The target is the PAZ domain of protein argonaute 12 from Oryza sativa subsp. japonica.

Target sequence: PVMDFAVQYLNIRDVSRRLSDQDRIKLKKALKGVQIVATHWKEKSIRYKITGIPSAPMNELMFDLDGNRISVVQYFKKQYNYSLKHVNWPCLQAGSDSRPKYLPMEVCSILE

Starting minibinder: MSAREILKETMRRLLRAKDYEAQERIIREMLREMARNLSREEYEKYVRIVKKSPNISQFDLLELMLRKAGFDDIAEELRRQ

Folding the sequences together gives this model.
């Protein structure tokens, strides 16, 4: 799981706290280009390639759903009935910067 | 081909896809088929749905299209996958 890698790689002792920007950048460098799979319902077994880690934590990261702004945390609750645990952590980004897809680290596993 | 048939075939293709790049290709092909078979007004409705939801998964995008088109039976089939 990506969360287990991140905790070990950064030597994190308290996963409830927001990552420092230094740790986020370190993690981004380690993960860019890595293939992952999402483990939640509809996206299990779909492979993504990590293109970045946005600076906003999941509870503050907003995107458009059918013309409405919604956070990643709200989306996962609404769409998948999934209460994300680590709301102060950033998402993984896949896809281009013009059409990014945001994937919570806690629902992703490293492939290979 | 009708919108219903195009969307149902797109569902089958997405369920077989293995990675995000394949899913993107399937959606682009769906839109091309819609452009060939549907009225301009109906086609542009689907294009607007894609533009208004650029960050959701392709499965969720398809479900949104199915619900807006009134094909809730197919949307329920997709959710059961």
């Amino acid at each position: 799981p990506v969360m287990d890698f991140a905790v070990q790689y950064l030597n994190i002792r308290d996963v409830s706290r927001r990552l420092s920007d230094q740790d986020r950048i370190k993690l981004k460098k380690a993960l860019k280009g890595v293939q992952i799979v999402a483990t939640h319902w509809k996206e299990k077994s779909i492979r993504y390639k990590i293109t970045g880690i946005p600076s906003a934590p999941m509870n503050e990261l907003m995107f458009d759903l059918d013309g409405n702004r919604i956070s990643v945390v709200q989306y996962f609750k609404k769409q998948y009935n999934y209460s994300l645990k680590h709301v102060n952590w950033p998402c993984l980004q896949a896809g281009s910067d013009s059409r990014p897809k945001y994937l919570p680290m806690e629902v992703c596993s490293i492939l290979e | 081909m009708s919108a219903r048939e195009i969307l149902k075939e797109t569902m089958r293709r997405l369920l077989r896809a293995k990675d995000y790049e394949a899913q993107e290709r399937i959606i682009r092909e769906m839109l091309r088929e819609m452009a060939r078979n549907l009225s301009r007004e109906e086609y542009e409705k689907y294009v607007r749905i894609v533009k208004k939801s650029p960050n959701i998964s392709q499965f969720d995008l398809l479900e949104l299209m199915l619900r807006k088109a009134g094909f809730d039976d197919i949307a329920e089939e997709l959710r059961r996958q």

All structures and effects on binding described here are computed predictions, presumably reasonable but never measured.

The first candidate carries K18E, D19S, K52R and F59L. In the starting binder, Lys18 pairs backbones with target Arg47, Asp19 forms a salt bridge to that arginine, Lys52 pairs backbones with target Asp66 and Gly67, and Phe59 rests on target Ile46. The set is predicted to be beneficial and becomes the incumbent. Glu18 takes over the salt bridge, Arg52 keeps the bond to Asp66, and Leu59 lies against target Trp41. Reversing a positive charge beside Arg47 may help, but no mutation is isolated.

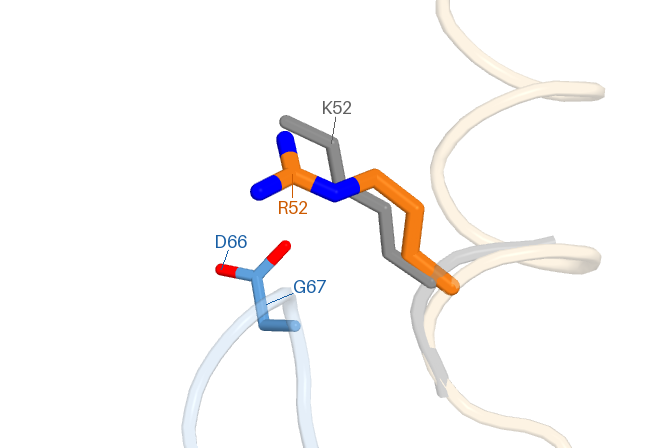
K52R beside target Asp66 and Gly67, with the old side chain gray, the new one orange and target residues blue. In every panel, a dashed line is a polar contact in that particular model; the text counts only contacts that most of the models share.

The next candidate combines E18R, Y20N, P54M and I56M. Binder Glu18 and Tyr20 bond to target Arg47, Tyr20 also touches target Tyr48 and Lys101, Pro54 meets target Arg99, and Ile56 sits among target Phe63, Leu65 and Tyr75. The predicted effect is neutral, so the incumbent stays. Arg18 brings like charges together, yet the backbone bonds to Arg47 survive and both methionines find hydrophobic partners, which may explain the tolerance.

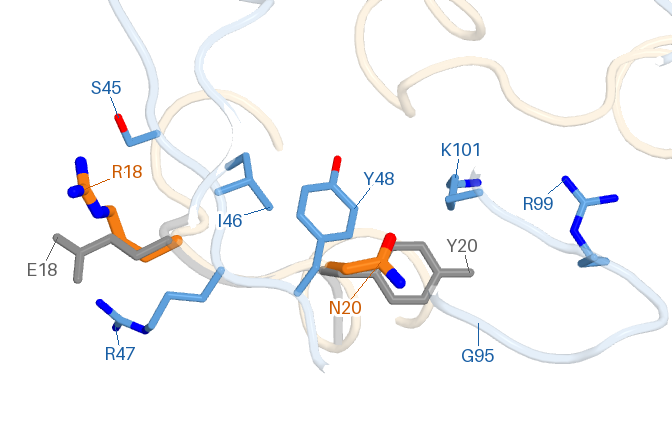
Y20N and E18R near target Arg47, Tyr48 and Lys101.

S19D restores the original residue where binder Ser19 leans on target Arg47. It is predicted to be neutral and is not kept. Asp19 regains its salt bridge, which apparently adds little when Glu18 already supplies an acid.

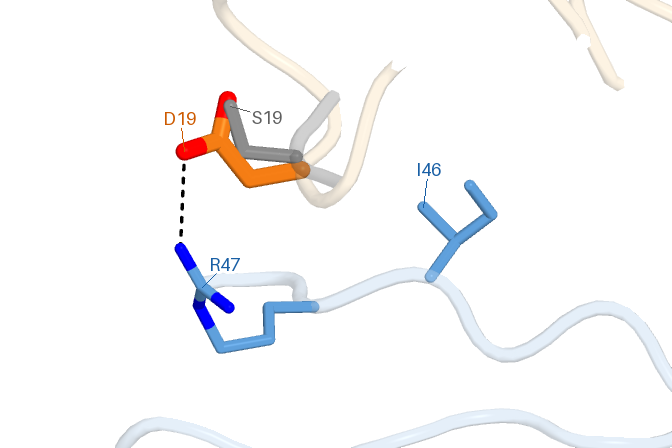
S19D beside target Ile46 and Arg47.

E18I, Y20A, Q23K and I74L replace the binder's Glu18 and Tyr20, both bonded to target Arg47, its Gln23, which touches target Ile46, and its Ile74, which has no lasting contact. This candidate is predicted to be strongly deleterious and is dropped. It cannot be placed reliably on the target, so contacts offer no explanation.

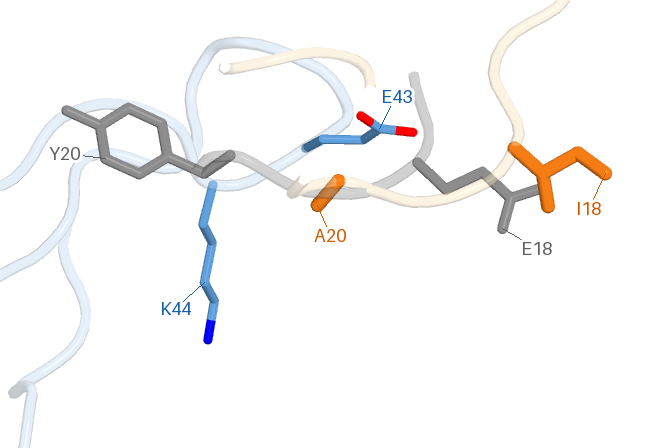
Y20A and E18I with target Glu43 and Lys44, the old binder overlaid on the new pose.

Another candidate introduces L15I, Y20D, R52K and N55T. The backbones of binder Leu15 and Arg52 bond to target Lys44 and Asp66, respectively, and Tyr20 lies on target Tyr48 and Lys101. Asn55 fits against target Phe63 and Tyr102 while hydrogen bonding to the backbone of target Pro100. Together the mutations are predicted to be neutral, and none is retained. Asp20 gains a salt bridge to Lys101, but Lys52 loses Asp66 and Thr55 keeps only the aromatic contacts, so gains and losses may cancel.

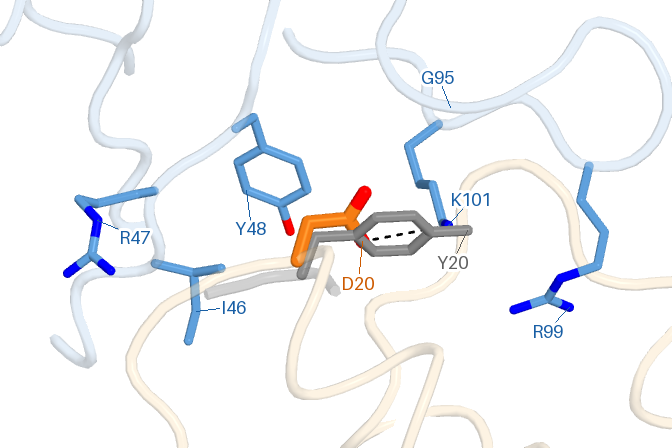
Y20D among target Arg47, Tyr48 and Lys101.

L15E, N55K, E63L and L64M again alter binder Leu15 and Asn55, along with Glu63, which hydrogen bonds to target Gln79, and Leu64, which grazes target Asp66. The prediction is strongly deleterious, and the incumbent stands. No dependable pose emerges. A long, charged lysine may fit poorly against target Phe63 and Tyr102, although any of the mutations could be responsible.

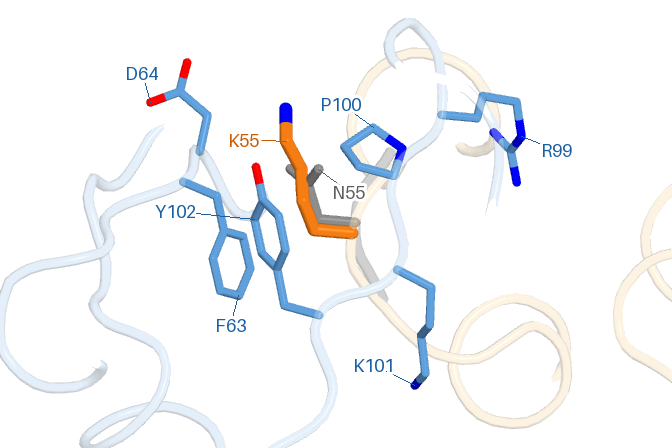
N55K near target Phe63, Pro100 and Tyr102.

P54W and R79T change binder Pro54, which rests on target Arg99, and binder Arg79, which bonds to the backbone of target Gln79. Predicted to be neutral, the pair is set aside. Trp54 spreads over target Ser98 and Arg99, and the Thr79 backbone bonds to target Lys42. Extra bulk at this loop seems tolerated without evident reward.

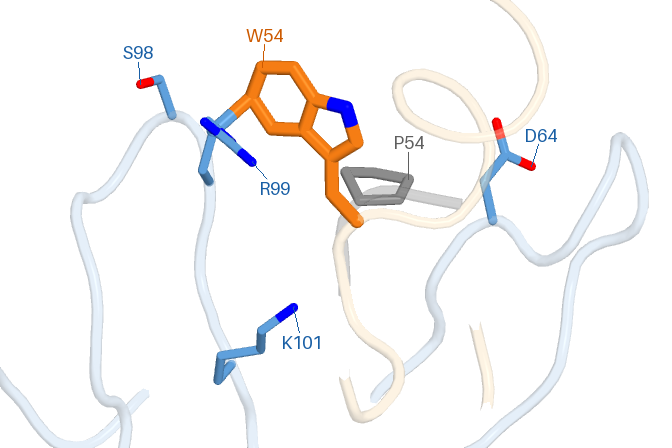
P54W beside target Ser98, Arg99 and Lys101.

A17E and D60V come next. The backbone of binder Ala17 bonds to target Lys44, while Asp60 hydrogen bonds to target Tyr75, Gln79 and Tyr80. The candidate is predicted to be severely deleterious and is discarded. The binder adopts a different pose, with Val60 on target Ala30 and Glu17 lacking a steady partner. Valine's inability to accept those hydrogen bonds is a plausible cause, though A17E may contribute.

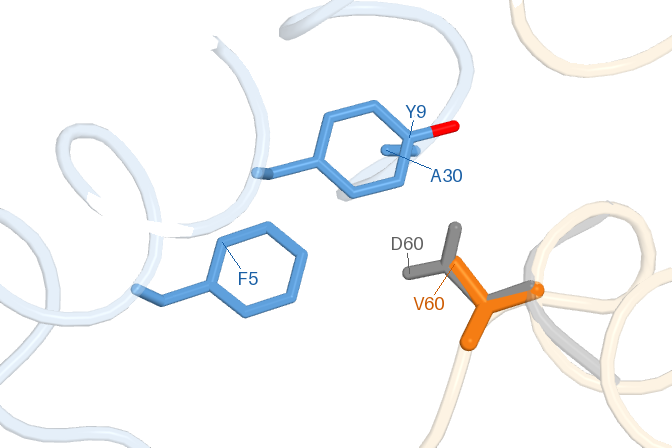
D60V with target Phe5, Tyr9 and Ala30, the old binder overlaid on the new pose.

D60M alone replaces the same binder aspartate, the partner of target Tyr75, Gln79 and Tyr80. It too is predicted to be strongly deleterious and is not adopted. Met60 still touches Tyr75 and Gln79, but the hydrogen bonds are gone. These hydroxyl and amide groups appear to need a polar partner, for which hydrophobic contact is a poor substitute.

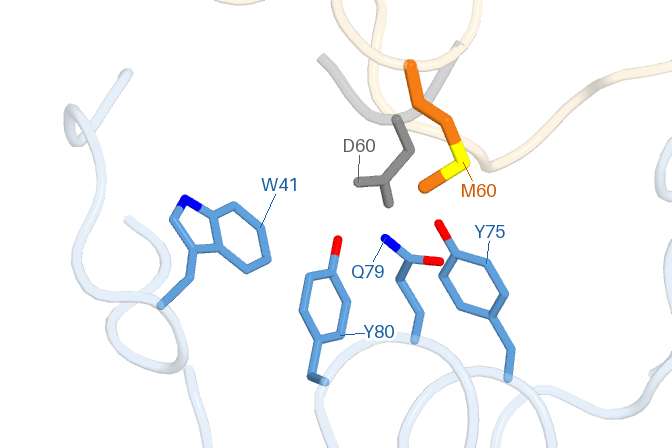
D60M among target Trp41, Tyr75, Gln79 and Tyr80.

E9R and Q81N affect binder Glu9, which has no stable target contact, and the terminal Gln81, which brushes target Lys42 and Glu43. A slightly beneficial effect is predicted, making this candidate the incumbent. Arg9 remains without a partner and Asn81 only skims Lys42, so the contacts leave the small gain unexplained.

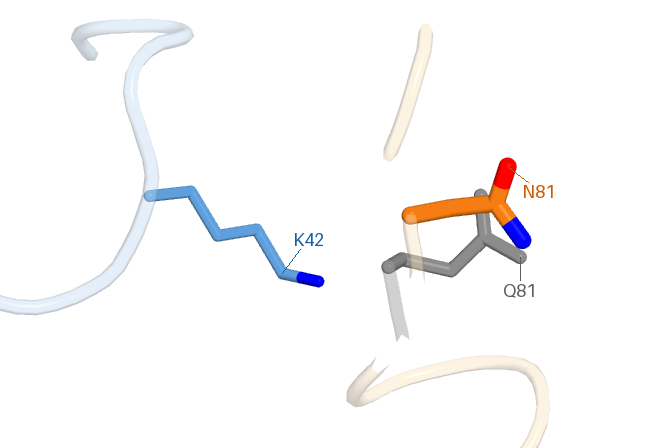
Q81N beside target Lys42.

Y20D returns, now with K51R. Binder Tyr20 pairs backbones with target Arg47 and lies on target Tyr48 and Lys101, whereas Lys51 makes no lasting contact. The pair is predicted to be beneficial and is carried forward. Asp20 preserves the Arg47 and Tyr48 contacts and forms a salt bridge with Lys101, while Arg51 stays unengaged. An acid plausibly suits this basic patch, but Y20D is not isolated, and its earlier combination brought no gain.

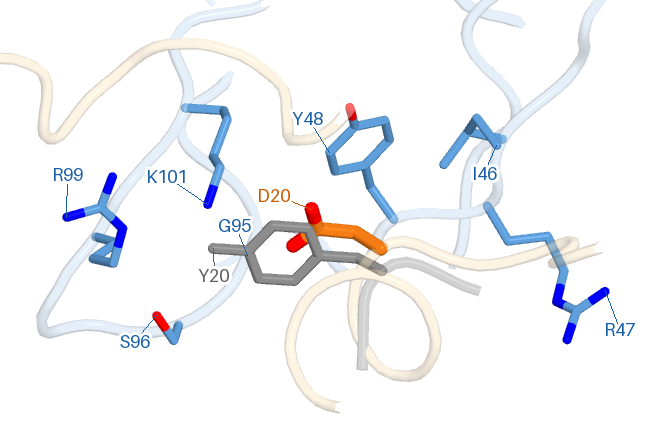
Y20D near target Arg47, Tyr48, Ser96 and Lys101.

S53H, N55V, L59S and D60N arrive together. Binder Ser53 bonds to target Asp66 and Arg99, Asn55 meets target Phe63, Pro100 and Tyr102, Leu59 touches target Trp41, and Asp60 now bonds to Trp41 as well as its earlier partners. The set is predicted to be highly deleterious and is rejected. His53 retains the Asp66 bond, but Val55 leaves the aromatic rings and Ser59 leaves Trp41. Asn60 still bonds to target Tyr75, Gln79 and Tyr80, so lost packing or the missing charge could be the cause.

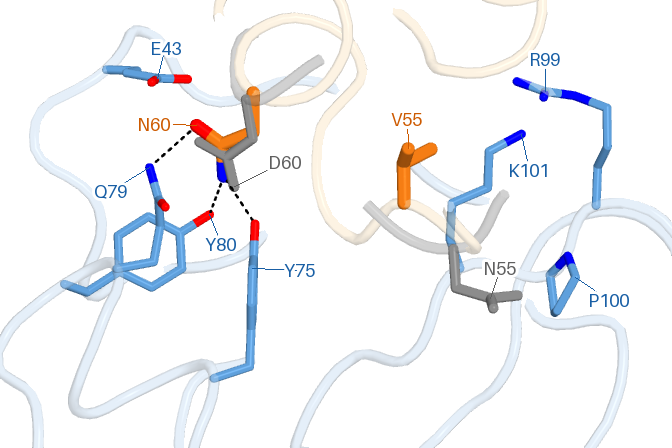
D60N and N55V with target Tyr75, Gln79, Tyr80, Pro100 and Lys101.

Q58N and M65L modify binder Gln58, in glancing contact with target Lys101, and Met65, which has no steady partner. The outcome is predicted to be neutral, leaving the incumbent in place. Asn58 gains a hydrogen bond to target Arg99 while binder Val50 loses its own, suggesting an even exchange.

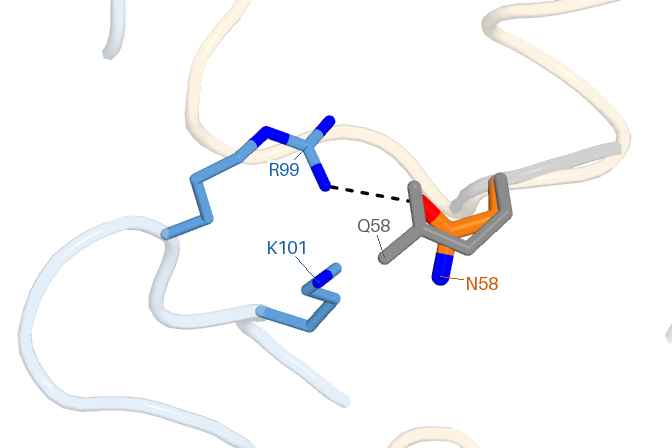
Q58N near target Arg99 and Lys101.

R52Y removes a binder arginine that currently holds target Asp66 through backbone bonding, packing and a salt bridge. The mutation is predicted to be neutral and is not kept. Tyr52 lacks the salt bridge but rests on Asp66 and pairs backbones with it and target Gly67, so positive charge seems dispensable here.

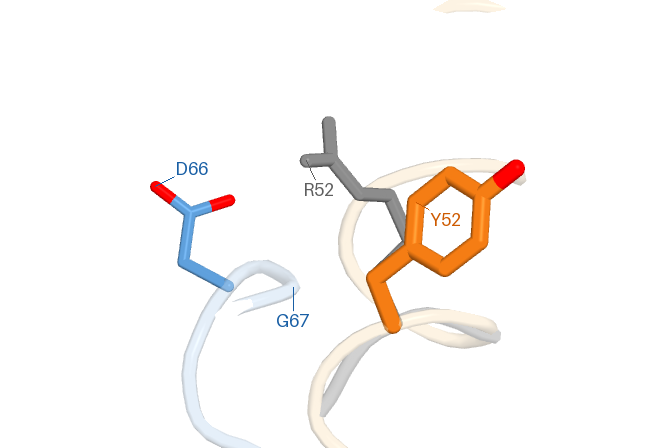
R52Y beside target Asp66 and Gly67.

A further candidate bears S19I, D20Q, Q23M and N55S. Binder Ser19 touches target Arg47, Asp20 pairs with the charge of target Lys101, Gln23 meets target Ile46, and Asn55 lies against target Phe63 and Tyr102. The combination is predicted to be strongly deleterious and goes no further. Its placement is too uncertain to trace the loss to any particular contact.

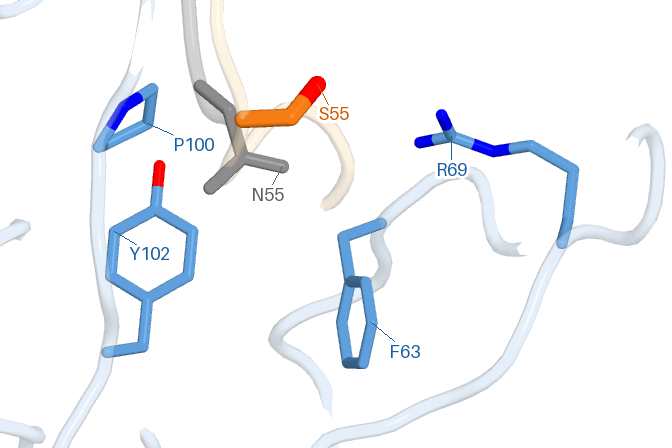
N55S with target Phe63, Pro100 and Tyr102, the old binder overlaid on the new pose.

N55G removes only the binder side chain that touches target Phe63 and Tyr102 and bonds to target Pro100. A severely deleterious effect is predicted, and the incumbent remains. Gly55 makes only faint contacts, and binder Asp60 also loses target Gln79. Because threonine kept the aromatic contacts without the Pro100 bond in a neutral candidate, filling this space may matter more than that bond. Glycine may also loosen the loop.

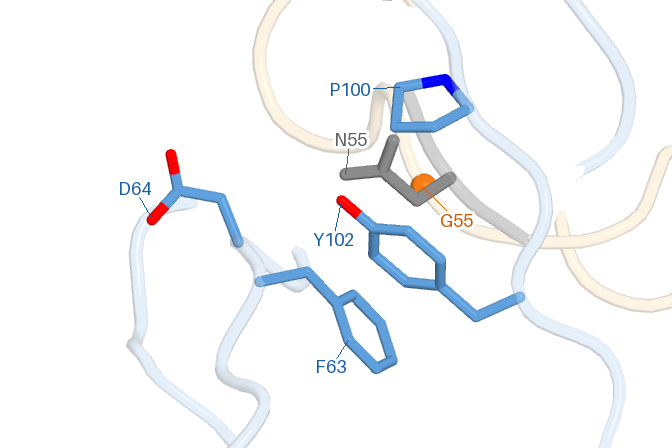
N55G among target Phe63, Asp64, Pro100 and Tyr102.

L66A shortens a leucine in the binder's fourth helix that has no persistent target contact. It is predicted to be beneficial and joins the incumbent. Ala66 has no steady partner either, but binder Pro54, Ile56 and Ser57 gain contact with target Arg99, Phe63 and Trp41, respectively, while the Asp20 salt bridge disappears. The smaller side chain may let the preceding loop settle differently.

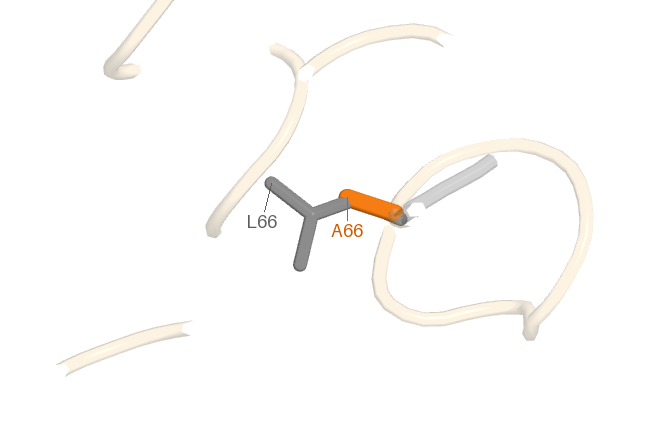
L66A, with no target residue close enough to be drawn.

S57L enlarges binder Ser57, which touches target Trp41. The change is predicted to be neutral and is not retained. Leu57 additionally reaches target Lys101 and Leu103, but binder Pro54 and Ile56 give up their newly gained contacts, which may offset the benefit.

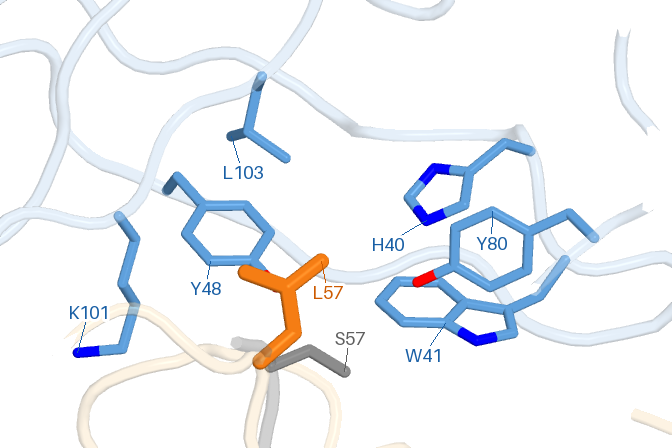
S57L near target Trp41, Lys101 and Leu103.

The best design overall is therefore the L66A candidate, which also carries E9R, K18E, D19S, Y20D, K51R, K52R, F59L and Q81N. Together these mutations are predicted to be strongly beneficial relative to the start, and the interface is modelled with confidence.

Final sequence: MSAREILKRTMRRLLRAESDEAQERIIREMLREMARNLSREEYEKYVRIVRRSPNISQLDLLELMARKAGFDDIAEELRRN

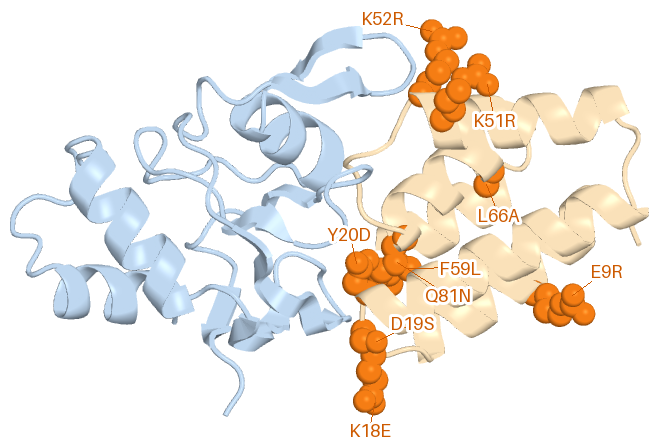
The final complex, with the target pale blue, the binder pale orange and side chains that differ from the start as orange spheres.

The predictions most clearly favor keeping two binder residues: Asp60, a compact hydrogen bond acceptor for target Tyr75, Gln79 and Tyr80, and Asn55, which fits against target Phe63 and Tyr102 and bonds to Pro100. Around them, they favor hydrophobic side chains at binder position 56, facing target Leu65 and Tyr75, and at 59, facing target Trp41. Binder positions 18 and 20 pair backbones with target Arg47, as position 52 does with target Asp66, and all accept several side chains. Acids at 18 and 20 accompany predicted gains, although added salt bridges do not reliably help. Away from the interface, alanine is preferred to leucine at binder position 66.

The predictions argue against hydrophobic residues at binder position 60 and glycine at 55. Less certainly, they also disfavor lysine, valine or serine at 55 and replacing 20 and 23 together, changes seen only alongside other mutations.